# Mutating a minibinder against sulfiredoxin

Target, sulfiredoxin from Protostomia: MSSSHTNNACSSSQSQSIHSASIDEIHNIPMKDINRPLPSVLDENKVQSLIETIQTMESDRIPPIDVLWYEAPNSGNNYFFAMGGCHRWEAHKRLNSDTIRAKLVRTTLNDLKIYFGSSLPNLK

Starting binder: GAEEALEIFNSLSPEDQAEVLREIAEFRAERGITGELTKLDYLIMASYLADNYDEAFAKLWRERNQ

Predicted structure:
């Protein structure tokens, strides 16, 4: 298995809605709002299998990806980062999906710096 | 998230568990991350499991969330 890595203001949700949502609640997040700073290693057979699954199954049969949610304390801006789920991401991207199912996990700037390093954009 | 990932990990064969741990170690080594595993490492494990054991993970995920 050659895998890796597996190495915000939200248009579909208001900041207040996201803030009050259960951490176990599944969200449909616009893919354009999710940052993926790390490169991915893809198995084409897995991507094709997921494309077929998405096209033939209801959305609740595909596990949501985990998305890190950082709310900047001064601005109140929300930032979303994915560091895994690359095959599900790529399958949705090839299907031109607008959204992807995600579970949000609160994070801190320090954690983001540890795992993304120089790949982390400047967050306001 | 992390609890789900650990539960799935514990259900894998020893060979599959070793493969998952090796992939996590490689990810951390590439980035110079050291020390004990953190919450983010378990989230990487969950993502790896979902991407690499997708049929089994999806069935277990549906069973846990129905």
């Amino acid at each position: 298995m050659s895998s890796s890595h597996t190495n915000n203001a939200c248009s579909s949700s208001q900041s207040q809605s996201i803030h009050s949502a259960s951490i176990d609640e599944i969200h449909n997040i616009p893919m354009k709002d999710i940052n993926r700073p790390l490169p991915s290693v893809l198995d084409e057979n897995k991507v094709q299998s997921l494309i077929e699954t998405i096209q033939t199954m209801e959305s609740d049969r595909i596990p949501p990806i985990d998305v890190l949610w950082y709310e900047a304390p001064n601005s109140g801006n929300n930032y979303f980062f994915a560091m895994g789920g690359c095959h599900r991401w790529e399958a949705h991207k090839r299907l031109n999906s607008d959204t992807i199912r995600a579970k949000l996990v609160r994070t801190t700037l320090n954690d983001l710096k540890i795992y993304f390093g120089s790949s982390l954009p400047n967050l306001k | 998230g992390a609890e789900e990932a650990l539960e799935i990990f514990n259900s894998l064969s020893p060979e599959d568990q070793a493969e998952v741990l090796r992939e996590i170690a490689e990810f951390r080594a590439e980035r110079g991350i050291t020390g004990e595993l953190t919450k983010l490492d378990y989230l990487i494990m969950a993502s790896y499991l979902a991407d690499n054991y997708d049929e089994a993970f999806a069935k277990l995920w549906r069973e846990r969330n129905q």

Every structure and outcome here is a computed prediction, and none has been measured in the laboratory.

## Trp61Arg

What happens when the binder's Trp61, in helix 4, becomes arginine?

Result: The mutation is predicted to be neutral, and the starting design remains the running best. Arginine still lies against target Pro63 and Pro64, but nears the like-charged target Arg101. As the binder shifts, it gains a hydrogen bond to target Lys46 and loses contact with target Arg61, changes that may offset each other.

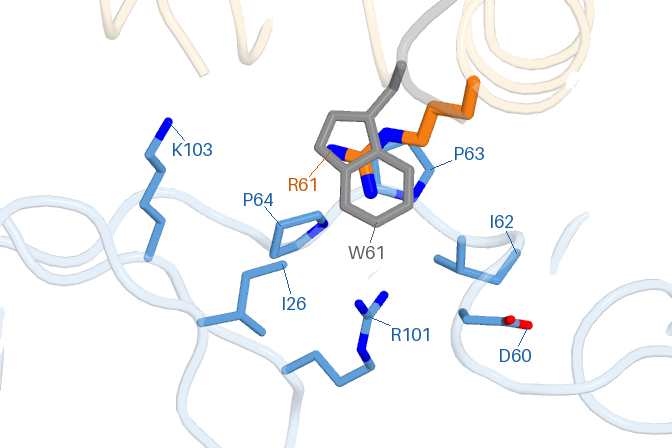
Trp61Arg near target Pro63, Pro64 and Arg101, with the old side chain gray, the new one orange and target residues blue. Throughout, dashed lines are the polar contacts of just the one model drawn; a bond that most other predictions lack is treated as absent in the text.

## Gly1Tyr, Phe27His, Arg31Asn and Tyr48His

How does the binder respond to these mutations across its N-terminus and helices 2 and 3?

Result: Predicted affinity falls. The mutant cannot be placed reliably on the target. Binder Phe27 originally rests against target Leu38 and Tyr115, so a more polar ring may be costly, but no single mutation can be blamed.

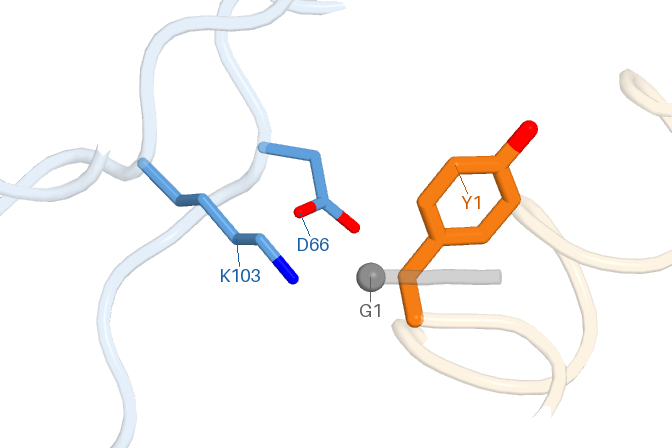
Gly1Tyr with target Asp66 and Lys103.

## Phe27Lys

What if only Phe27 changes, this time to lysine?

Result: This mutant is inferior by the score. Its placement is uncertain, but a flexible, charged side chain is probably a poor substitute for a nonpolar ring beside target Leu38 and Tyr115.

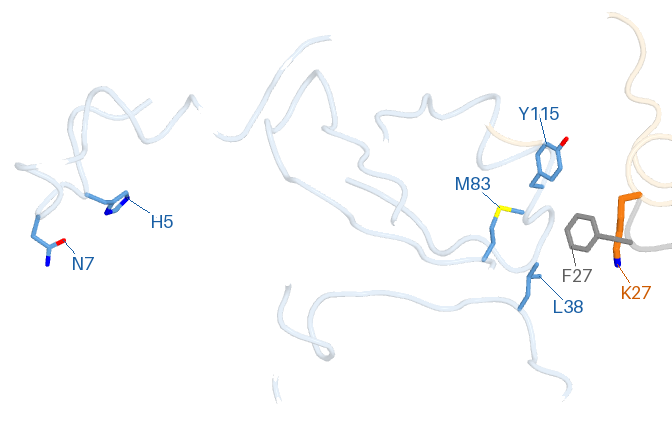
Phe27Lys with target Leu38, Met83 and Tyr115.

## Lys39Leu and Asp41Phe

What comes of making two charged residues in helix 3 hydrophobic?

Result: The pair is predicted to diminish binding. In the running best, Lys39 touches target Val105 and Asp41 hydrogen-bonds to target Tyr115. Phenylalanine's side chain cannot form that bond, a plausible cost, though there is no dependable model of this complex.

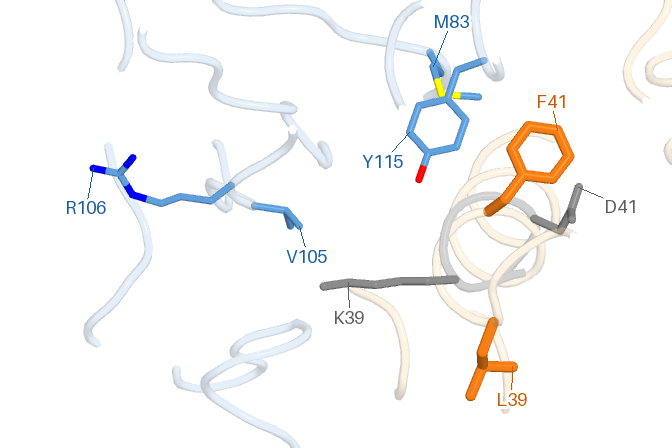
Lys39Leu and Asp41Phe with target Val105, Arg106 and Tyr115.

## Ala58Phe

How does a bulky ring fare in place of Ala58 in helix 4?

Result: Predicted affinity rises sharply, and this mutant becomes the running best. Alanine touches only target Pro63, whereas phenylalanine also reaches Leu50, Ile62 and Arg88. The binder shifts, bringing its Leu40 against target Met83 and its Trp61 against target Ile62. The ring likely covers a largely nonpolar patch that a methyl group leaves exposed.

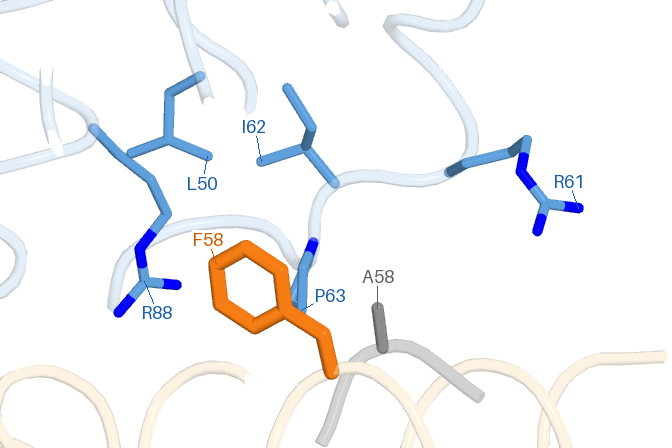
Ala58Phe with target Leu50, Ile62, Pro63 and Arg88.

## Arg31Leu

Can leucine stand in for Arg31 in helix 2?

Result: The mutation is predicted to be strongly deleterious. In the running best, Arg31 lies against target Tyr115 and hydrogen-bonds to its backbone. Leucine keeps the packing but loses the bond, suggesting that the polar tip matters. Binder Asp51 also loses its packing against target Gly85.

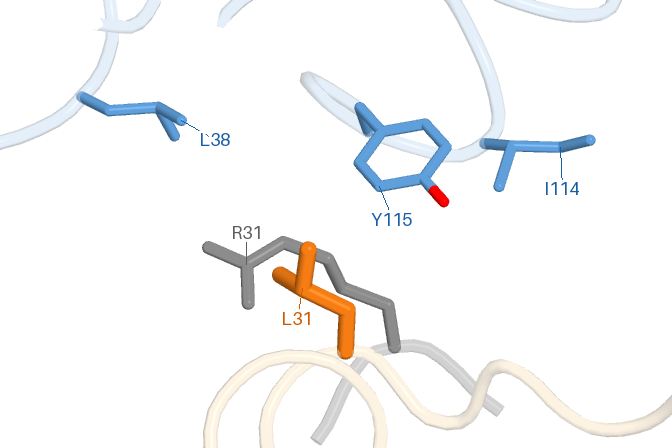
Arg31Leu with target Leu38, Ile114 and Tyr115.

## Asp41Glu

Does lengthening Asp41 by one carbon matter if its charge stays the same?

Result: The longer acid is predicted to diminish binding. Aspartate nestles against target Tyr115 and hydrogen-bonds to it, while glutamate makes no lasting target contact. Binder Phe27 also leaves target Leu38. The site appears to depend on exact reach.

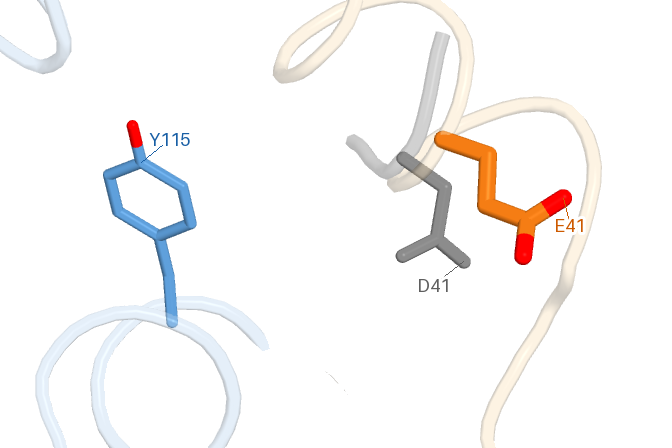
Asp41Glu with target Tyr115.

## Arg31Tyr

What about replacing Arg31 with tyrosine, which can also donate a hydrogen bond?

Result: Predicted affinity falls steeply. No reliable arrangement of the complex emerges. Perhaps the rigid ring cannot deliver its donor to the backbone of target Tyr115 as flexible arginine does.

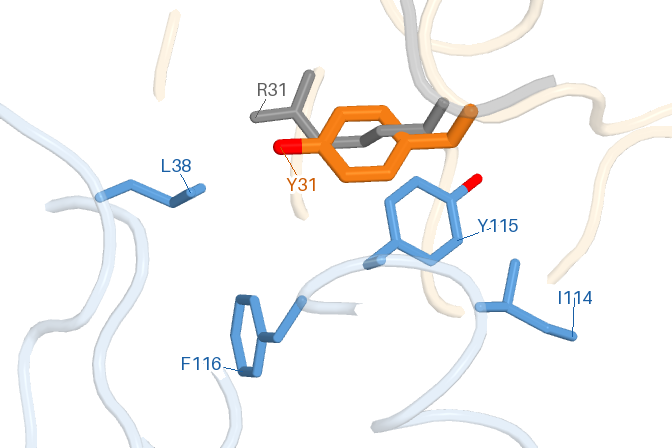
Arg31Tyr with target Leu38, Ile114 and Tyr115.

## Arg28Asp and Arg31Glu

What follows from reversing two positive charges in helix 2?

Result: The mutant is far inferior by the score, and its position on the target is unresolved. Glutamate cannot donate Arg31's hydrogen bond to target Tyr115. Binder Arg28 only grazes that tyrosine, but its replacement may contribute too.

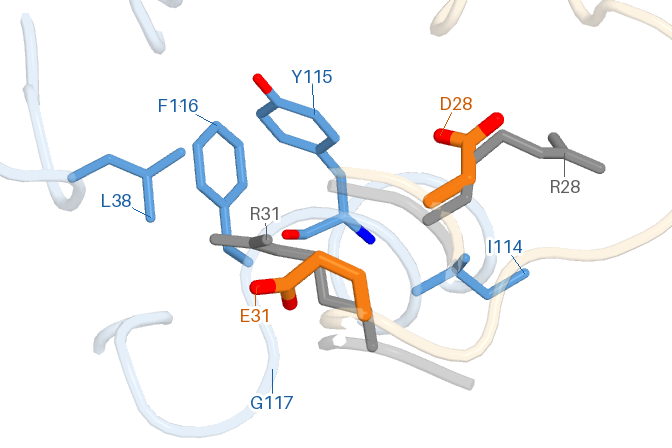
Arg28Asp and Arg31Glu with target Ile114, Tyr115 and Phe116.

## Trp61Leu

How does a smaller hydrophobic residue serve in place of binder Trp61?

Result: Leucine is predicted to diminish binding greatly. Tryptophan spans target Arg61, Ile62, Pro63 and Pro64, and the mutant has no trustworthy placement. Since arginine is tolerated here in the starting design, length or a flat surface may matter more than hydrophobicity alone.

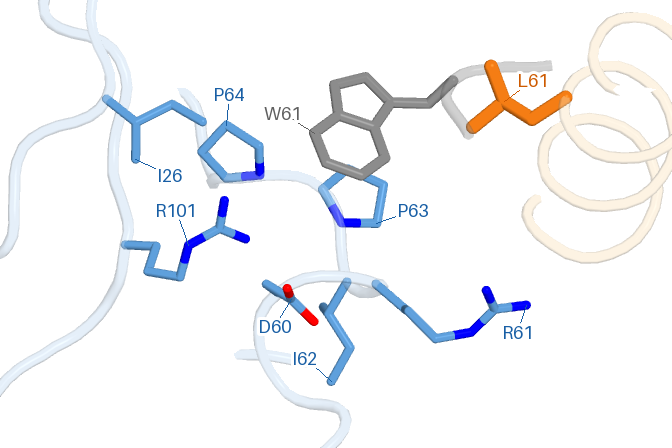
Trp61Leu, overlaid on the earlier design's pose, with target Arg61, Ile62, Pro63 and Pro64.

## Leu43Val

What does shortening Leu43 in helix 3 do?

Result: The mutation is predicted to be beneficial and joins the running best. Valine keeps leucine's contacts with target Asp66 and Val105. Binder Lys39 gains a hydrogen bond to the backbone of target Arg106, although binder Leu40 loses touch with target Met83. The smaller side chain may let the helix settle more comfortably.

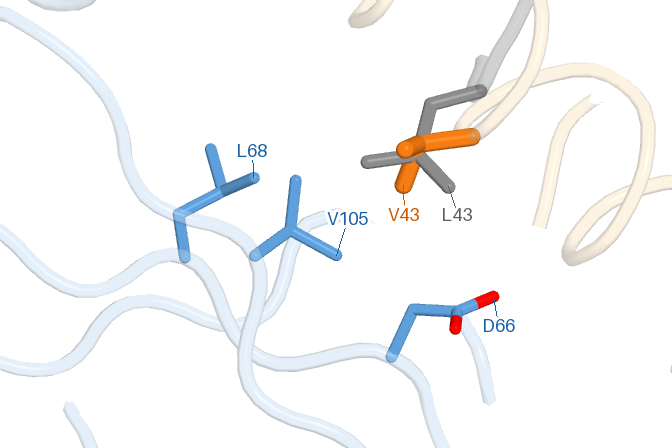
Leu43Val with target Asp66, Leu68 and Val105.

## Arg28Ile

What if Arg28 changes alone, to isoleucine?

Result: There is a large fall in predicted affinity. Arginine merely brushes target Tyr115 and isoleucine has no stable contact, so direct interactions explain little. Helix 2 may be displaced: binder Phe27 and Ile33 leave target Leu38 and Ile114, respectively, and binder Arg31 loses its hydrogen bond. A new salt bridge from binder Asp51 to target Arg88 does not compensate.

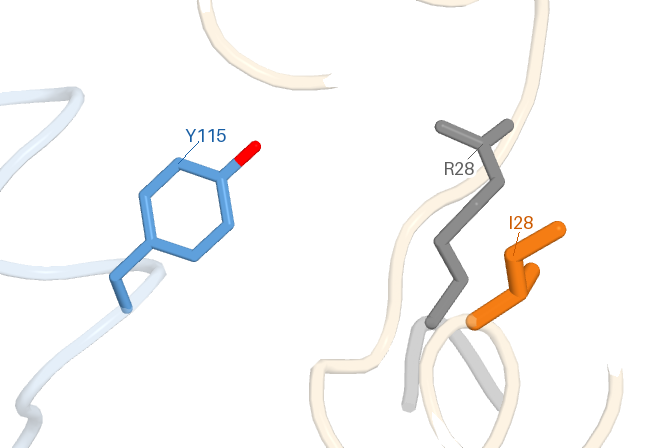
Arg28Ile with target Tyr115.

## Lys39His and Asn52Asp

How do these mutations at opposite ends of helix 3 play out?

Result: Together they are predicted to be highly deleterious. Histidine loses lysine's hydrogen bond to target Arg106 and scarcely reaches Val105, while binder Thr38 loses its bond to target Tyr115. Binder residue 52 keeps its backbone bond to target Lys46, which points toward position 39 without isolating it.

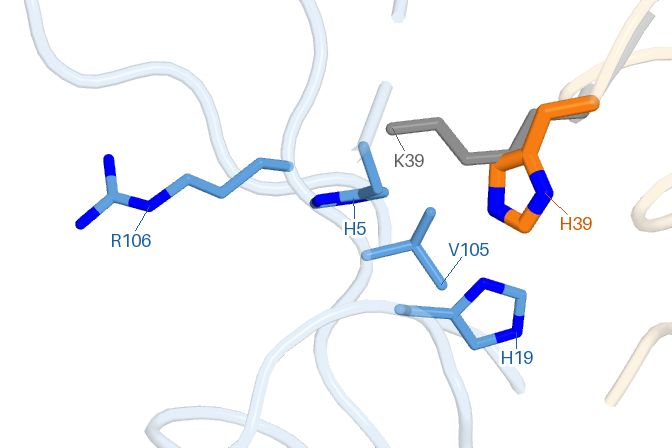
Lys39His with target Val105 and Arg106.

## Ile44Leu and Phe57Tyr

Do two conservative mutations in helices 3 and 4 make a difference?

Result: The mutant is superior by the score and becomes the running best. Like their predecessors, Leu44 meets target Met83 and Tyr115, and Tyr57 meets target Pro63. Binder Leu40 and Val43 now also reach Met83. Snugger packing around that methionine may explain the gain, though neither mutation is tested alone.

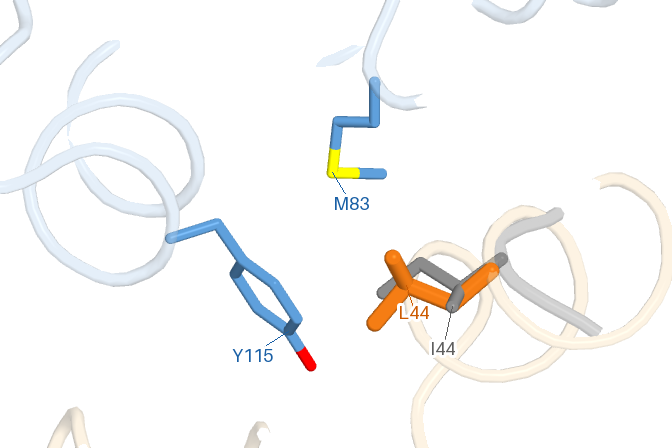
Ile44Leu with target Met83 and Tyr115.

## Glu4Tyr, Phe9Leu, Leu37Phe and Leu40Ile

What happens when helix 1, helix 3 and the loop preceding it change together?

Result: The combination is predicted to boost binding, and all four mutations enter the running best. Binder positions 4, 9 and 37 lack persistent target contacts just before and after this step. Ile40 retains leucine's contacts with target Leu68, Met83, Asp111 and Tyr115. Elsewhere, binder Phe27 reaches target Met83 and the backbone of binder Ala2 hydrogen-bonds to target Asp66, although binder Glu3 brings a like charge near that aspartate. The contacts do not reveal which mutation helps.

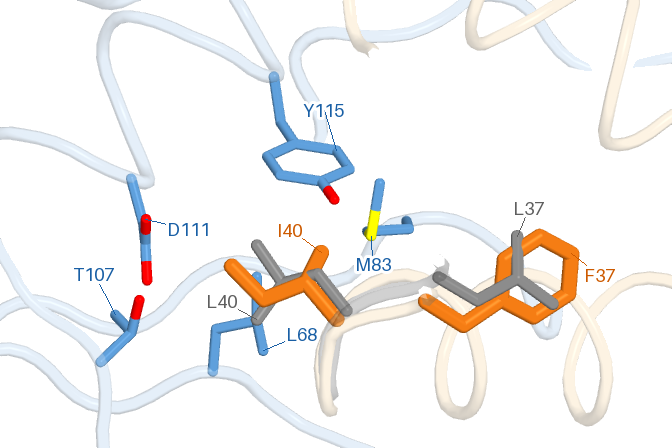
Leu37Phe and Leu40Ile with target Leu68, Met83, Asp111 and Tyr115.

## Lys39Pro, Ala46Glu, Ala50Val and Phe58Ala

What if three helix 3 mutations accompany a return to alanine at position 58?

Result: Predicted affinity falls markedly, so the running best stands. Pro39 loses the hydrogen bond to target Arg106, Glu46 approaches the similarly negative target Asp66, and Ala58 gives up target Leu50 and Pro63. Val50 does gain packing against target Arg88, and binder Ser47 replaces Asp51 in bonding to the backbone of target Gly85. Given the earlier Ala58Phe result, losing the ring probably contributes.

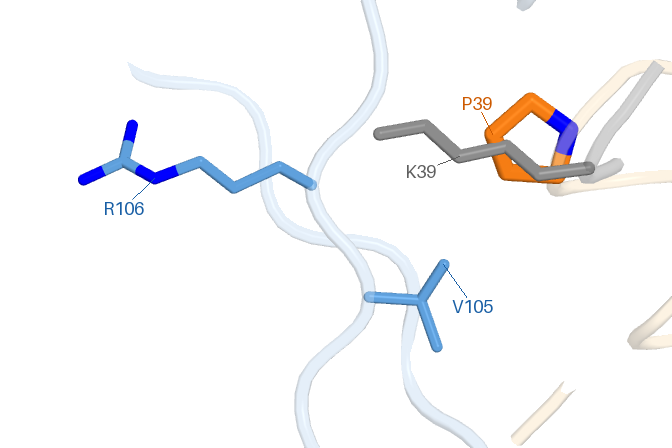
Lys39Pro with target Val105 and Arg106.

## What sulfiredoxin wants from a binder

The overall best design, far superior to the start by the score, carries Glu4Tyr, Phe9Leu, Leu37Phe, Leu40Ile, Leu43Val, Ile44Leu, Phe57Tyr and Ala58Phe.

Final binder: GAEYALEILNSLSPEDQAEVLREIAEFRAERGITGEFTKIDYVLMASYLADNYDEAYFKLWRERNQ

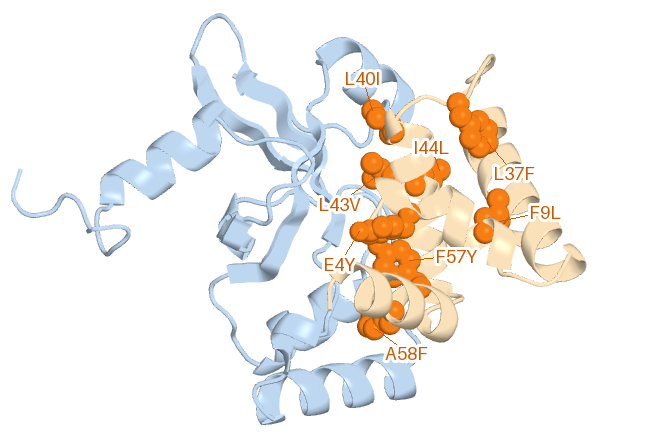
The final complex, with the target pale blue, the binder pale orange and side chains that differ from the start as orange spheres.

The predictions favor aromatic side chains at binder positions 57, 58 and 61 around target Pro63, with Phe58 giving the largest isolated gain. Around target Tyr115, they favor nonpolar packing from binder Phe27, Ile33 and Ile40, together with well-placed hydrogen bonds from the long Arg31 and the short Asp41. Near target Val105 and Arg106, they prefer a compact valine at binder position 43 and lysine at 39. Binder Asp51 hydrogen-bonds to the target backbone from Gly85 to His87, though no mutation tests its importance.

By the same predictions, a design should avoid lysine at 27, a longer acid at 41, alanine at 58 and leucine at 61. It should also keep both Arg31 and Arg28, even though the latter hardly meets the target.